# Designing an antibody Fv against a metal ABC transporter ATPase

The target is a metal ABC transporter ATPase from Tumebacillus.

Target sequence: MFPFLIGRRVYSMMKKYQIEILNHQPGRIELYSPMWKDSDEMSELLTQFDKEPGLHNIAFAKREGTLQISFDEALTKDYARLEQWMQRLEQFGRNR

Starting Fv, with its heavy chain (HC) and light chain (LC) each numbered sequentially: VH: EVQLVESGGGLVQPGGSLRLSCAASGFSFLLVFMVWVRQAPGKGLEWVAFIYDLLFDEYYADTMKGRFTISRDNSKNTLYLQMNSLRAEDTAVYYCTRQLAEDDLIDVWGQGTLVTVSS VL: DIQMTQSPSSLSASVGDRVTITCSASSSGGELYWYQQKPGKSPKPWIYRNSNLASGVPSRFSGSGSGTDFTLTISSLQPEDFATYYCQHLSRSGSTFGQGTKVEIK

Predicted complex (target, then binder):
């Protein structure tokens, strides 16, 4: 399965929520959005991923609007899981 | 201005190796697909390999699997294609391309670099 | 793997003619892209997602179709339109280029 449709959805999410990538390396990503500053909704969303297999650490700096995620590198090739996550994020966004 | 410039093509014998480079300017690799596309003389287009840098995902056409390796160097904003075990049918112009994630259009093509595999 | 049949392989036409090029995919579920290539030059983006013109493409070009059958049309051929046109089918299962249609002066 090619990731082209995942890339399009990631692009749309980043544009909608003004998400910027601050740092990016294998198994680790740091994100920022001005929309996340002091966001209780963002904190609630992140609890849905606390026990997700392959995610090792989720650190949200609520005041700064920054998010650091550590994960298994093999996760990027689990397209069925990535599709499920995208569906959860898109559904969560619609309910707001 | 967005530009892609390929280099590293040349004449090589069957079984040999070449490394192609693609110097990129005017954009970041992070949110696009970088794709190698080739065109044999007088023939059509064929995708070879691509990388989606955000996920560190690399893909290869079945006929190149195990022989070619796509990679990049973020400090130089440069994409590479390592080609090993070259065959006569690998003779082509190799294009470095950018495929936009927004609409999947290949909107930027380099000028191409010719690889000739011949005895 | 998706098979693409692009036709015709070549055609000869005069300035002012209406030209139609077709691409047929072996299965549905993808989107079609078109690229223009002139001799000795790299391909250029032409049409994306079936019917959207890429930047700078003249309005005499149009794309249509869905499912498995797609068409590129030039309403009134101009001297600068003599080129080879390639379709590309893109779906969850992969990417396949057509073999090209060479548009030549009659």

All structures here are computed models of target and binder, and all binding outcomes are predictions rather than measurements.

Round 1. The swap is LC R92I, in CDR-L3. The arginine lies against target L5 and shares a backbone hydrogen bond with target F2. The binder bearing R92I is predicted to engage the target more tightly than the starting design, and becomes the baseline. Isoleucine rests on target P3, and the backbone bond moves to F4. A compact nonpolar side chain probably suits this greasy N-terminal loop better than a charged one.

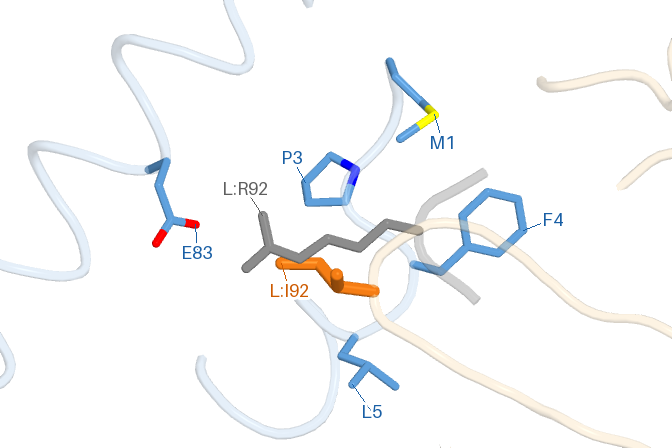
LC R92I beside target P3, F4 and L5, with the old side chain gray, the new one orange and target residues blue. Here and below, any dashes link polar atoms that lie close in one sampled model; the text follows the consensus of the predictions, so the two can differ.

Round 2. Next comes HC F50N+E102N. F50, in CDR-H2, contacts target F2 and F4, while E102, in CDR-H3, touches and hydrogen-bonds to target Y11. This mutant is expected to bind less avidly than the baseline, and is dropped. N50 only grazes F4, and N102 stays against Y11 without the hydrogen bond. Lost aromatic packing is a plausible cause, though the swaps are not separated here.

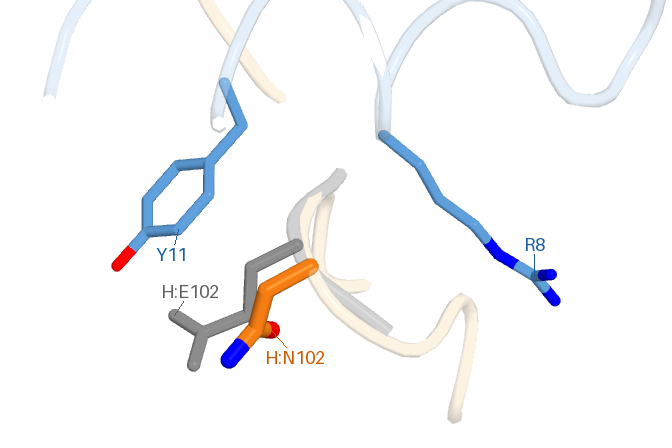
HC E102N with target R8 and Y11.

Round 3. In HC F56Y+LC S93T, the CDR-H2 phenylalanine starts out covering target H24, Q25 and P26, and the CDR-L3 serine brushes target M1 and F4. What the pair does to predicted binding is weaken it, so the baseline stands. Y56 keeps those neighbors and adds hydrogen bonds to H24 and the Q25 backbone, while T93 has no lasting contact. The new bonds may not repay the cost of stripping water from a hydroxyl, but either swap could be responsible.

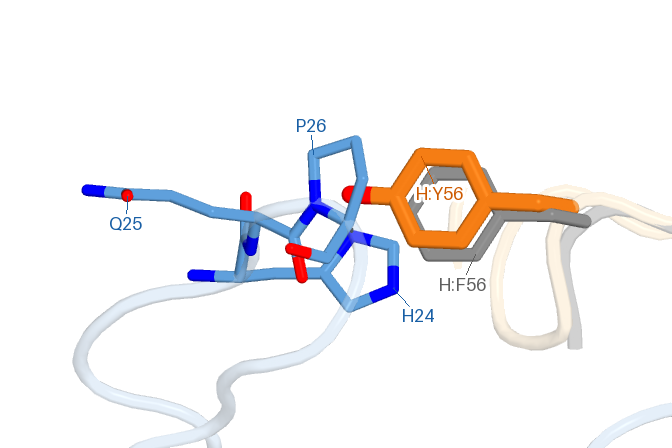
HC F56Y with target H24, Q25 and P26.

Round 4. HC A101S+D104I alters CDR-H3. A101 sits on target G7 and makes a backbone hydrogen bond with R8, and D104 forms a salt bridge with that same arginine. The binder bearing both is modeled to hold the target less tightly than the baseline, and is set aside. S101 touches target Y11 instead, and I104 leans on F4 and R8. Giving up both polar links to R8 likely costs more than the new packing returns.

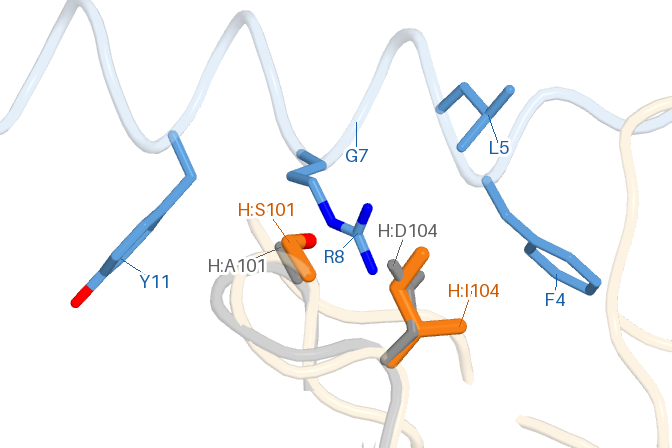
HC A101S+D104I with target F4, G7, R8 and Y11.

Round 5. LC R49I replaces a CDR-L2 arginine that lies against target R8, putting two positive charges close together. The mutant is expected to bind less avidly than the baseline, so R49 stays. Isoleucine hardly reaches R8. Arginines can stack despite their charge, and that contact may be worth more than relief from repulsion.

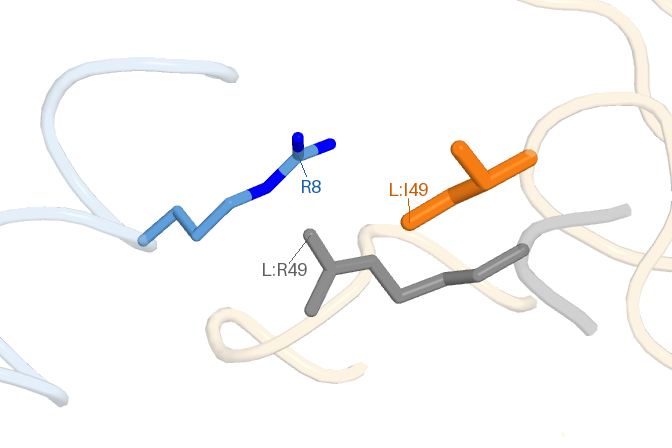
LC R49I with target R8.

Round 6. HC A101Q changes the alanine that sits on target G7 and bonds to the R8 backbone. Its predicted effect is to strengthen binding, and it joins the baseline. Glutamine preserves both contacts and extends to target V10 and Y11. Glycine leaves open space on a helix face, which a longer, flexible side chain seems able to use.

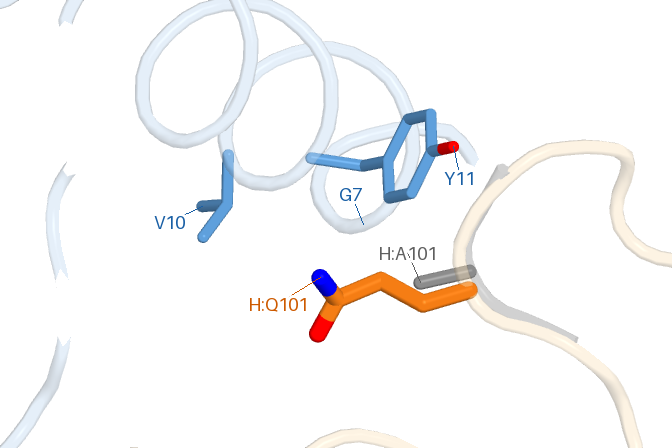
HC A101Q with target G7, V10 and Y11.

Round 7. HC Y52V swaps a CDR-H2 tyrosine that contacts target F2 and I6. The binder bearing it is predicted to engage the target far less tightly than the baseline, and is discarded. Valine merely skims target P3, and HC F33 loses touch with target F2 and G7. The large ring probably fills space at the start of the helix that valine cannot.

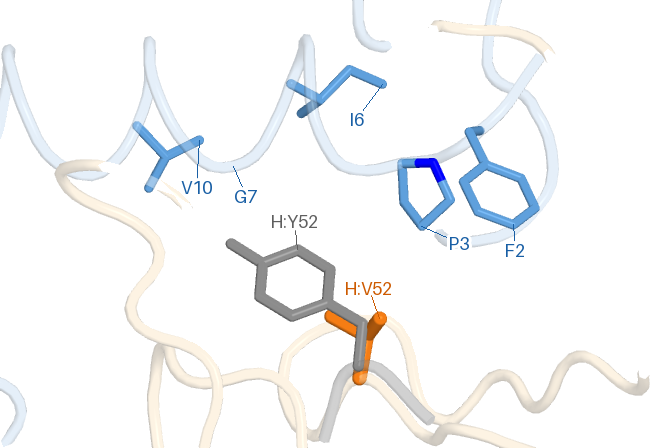
HC Y52V with target F2, P3, I6 and G7.

Round 8. LC Y33D replaces a CDR-L1 tyrosine that hydrogen-bonds to target R8. This mutant is expected to bind far less avidly than the baseline, so the tyrosine remains. Aspartate makes no steady contact with the target. Its charge complements arginine, but it appears too short to get there.

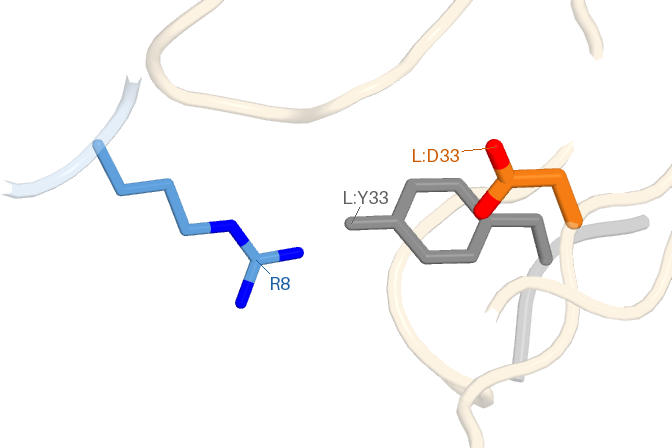
LC Y33D with target R8.

Round 9. LC S91R changes a CDR-L3 serine in light contact with target F4 and L5. In the model, the swap weakens binding sharply, and it is not kept. Arginine only brushes F4. So small a change in contact does not explain the drop, though a bulky cation may fit poorly beside this nonpolar loop.

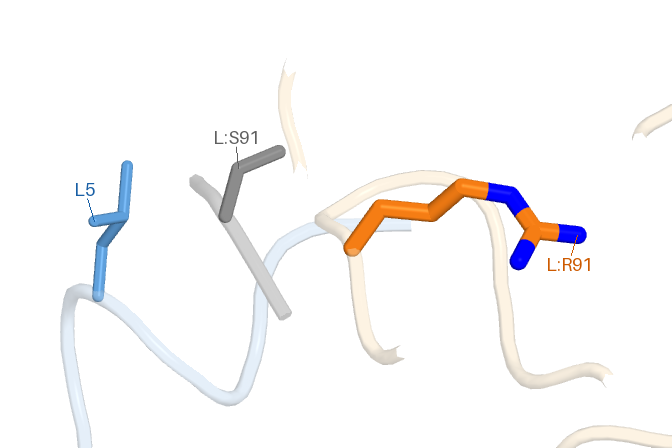
LC S91R with target L5.

Round 10. HC E102K reverses the charge of the glutamate that touches and hydrogen-bonds to target Y11. The binder bearing it is predicted to engage the target about as tightly as the baseline, which is retained. Lysine still lies against Y11, without the hydrogen bond. Neither that bond nor the charge seems essential, which points toward HC F50N in round 2 without proving it.

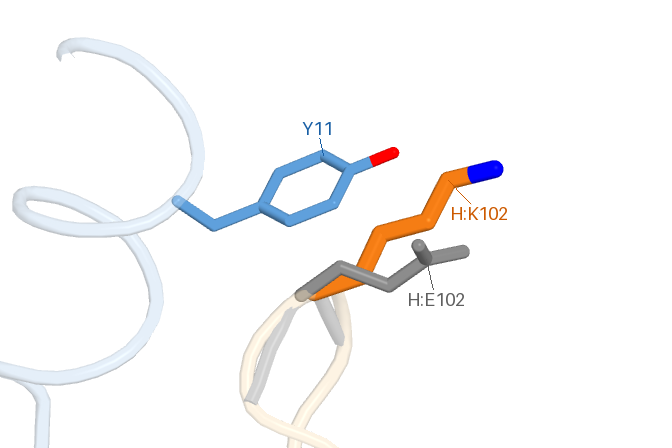
HC E102K with target Y11.

Round 11. The pair is HC D57I+LC L90V. D57, in CDR-H2, contacts target F2 and K77 and hydrogen-bonds to Y79, while L90, in CDR-L3, touches target F4 and L5. The mutant is expected to bind more avidly than the baseline, and both swaps carry forward. I57 rests against Y79, and V90 just grazes L5. Nearby, HC D53 gains a backbone hydrogen bond to target H24, and HC L54 meets target I21. CDR-H2 may be settling more favorably, but neither swap can claim the credit alone.

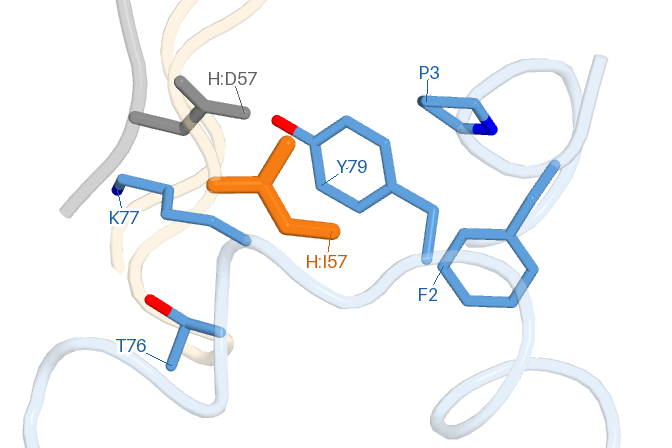
HC D57I with target F2, K77 and Y79.

Round 12. HC Q101Y replaces the glutamine, which now contacts target G7 and Y11 and bonds to the R8 backbone. What this does to computed binding is weaken it greatly, so Q101 stays. Tyrosine keeps those contacts, yet HC D53 and L54 lose their backbone bonds to target H24, and HC F56 leaves target I29. The rigid ring may shift the whole binder enough to loosen CDR-H2.

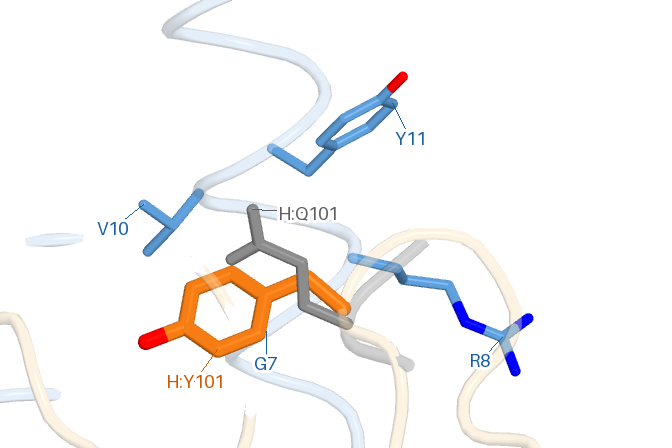
HC Q101Y with target G7, R8, V10 and Y11.

Round 13. HC Y52E+E58D makes two changes in CDR-H2. Y52 lies on target I6 and G7, and E58 has a salt bridge to target K77 and a backbone hydrogen bond to Y79. The binder bearing the pair is predicted to engage the target far less tightly than the baseline, and is dropped. D58 keeps both interactions, whereas E52 has no stable contact. Losing the ring is the likelier cause, in line with round 7, though this round does not isolate it.

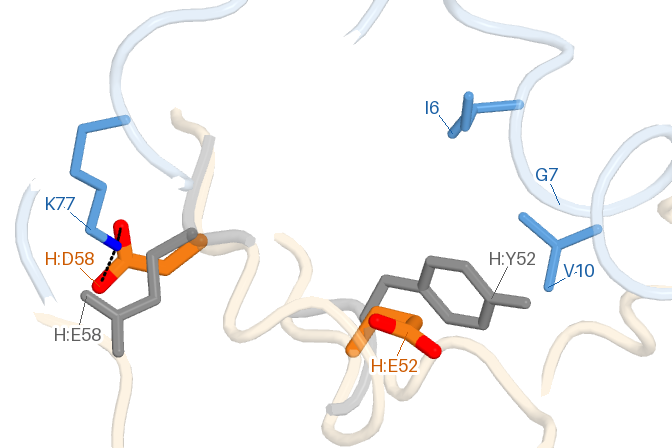
HC Y52E+E58D with target I6, G7 and K77.

Round 14. HC F56Q swaps a phenylalanine now nestled among target H24, Q25, P26, I29, F71 and T76, with backbone hydrogen bonds to T76 and K77. The mutant is expected to bind less avidly than the baseline, which stands. Glutamine holds on to F71 and T76 and bonds to the Q25 backbone, but gives up the other contacts, and HC E58 loses its salt bridge to target K77. As round 3 also hints, this pocket seems to prefer a plain nonpolar ring to added hydrogen bonds.

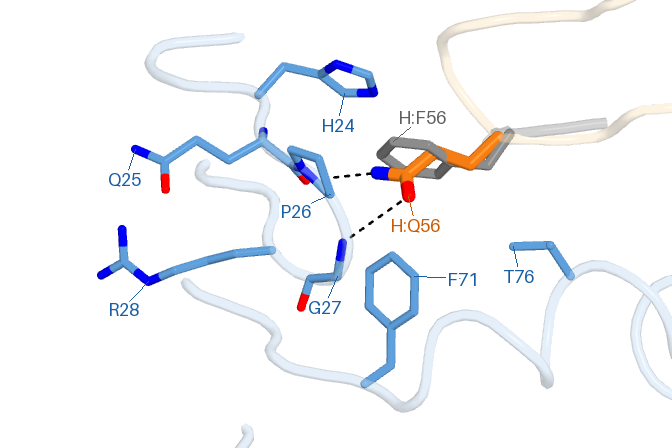
HC F56Q with target H24, Q25, P26, F71 and T76.

Round 15. HC L54F enlarges a CDR-H2 leucine that touches target I21 and makes a backbone hydrogen bond to H24. The predicted effect is weaker binding than the baseline, so leucine stays. The ring contacts target V10 and I29 instead, the H24 bond disappears, and HC L30 comes away from target I21 and H24. The extra bulk probably displaces its neighbors.

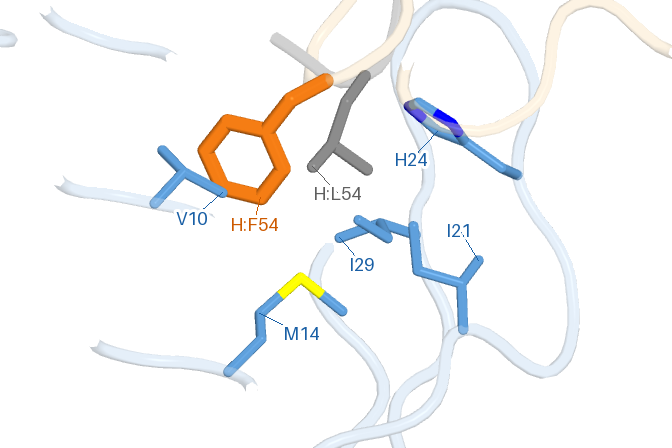
HC L54F with target V10, I21, H24 and I29.

The best design overall is the round 11 baseline, carrying HC D57I+A101Q and LC L90V+R92I. It is predicted to bind far better than the starting Fv, with a confidently modeled interface.

Final sequence: VH: EVQLVESGGGLVQPGGSLRLSCAASGFSFLLVFMVWVRQAPGKGLEWVAFIYDLLFIEYYADTMKGRFTISRDNSKNTLYLQMNSLRAEDTAVYYCTRQLQEDDLIDVWGQGTLVTVSS VL: DIQMTQSPSSLSASVGDRVTITCSASSSGGELYWYQQKPGKSPKPWIYRNSNLASGVPSRFSGSGSGTDFTLTISSLQPEDFATYYCQHVSISGSTFGQGTKVEIK

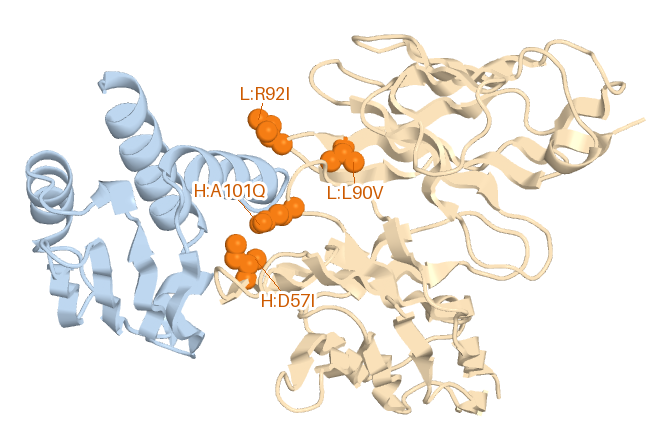
The whole final complex, with the target pale blue, the binder pale orange and side chains that differ from the start shown as orange spheres.

So what does this target want? Along its N-terminal loop and the start of the following helix, the predictions favor nonpolar and aromatic partners: isoleucine at LC 92, tyrosine at HC 52 and probably phenylalanine at HC 50. Over target G7 and Y11, they favor flexible glutamine at HC 101 above alanine or tyrosine, while HC 102 tolerates either charge. Target R8 appears best served by keeping LC Y33, LC R49 and probably the HC D104 salt bridge.

Around target H24, the models prefer leucine at HC 54 and phenylalanine at HC 56, with the CDR-H2 backbone bonds intact. Isoleucine at HC 57, against target Y79, is favored together with LC V90. The changes to avoid, on these predictions, are shrinking the contacting aromatics, trading their packing for polar groups, and adding bulk at HC 54 or LC 91.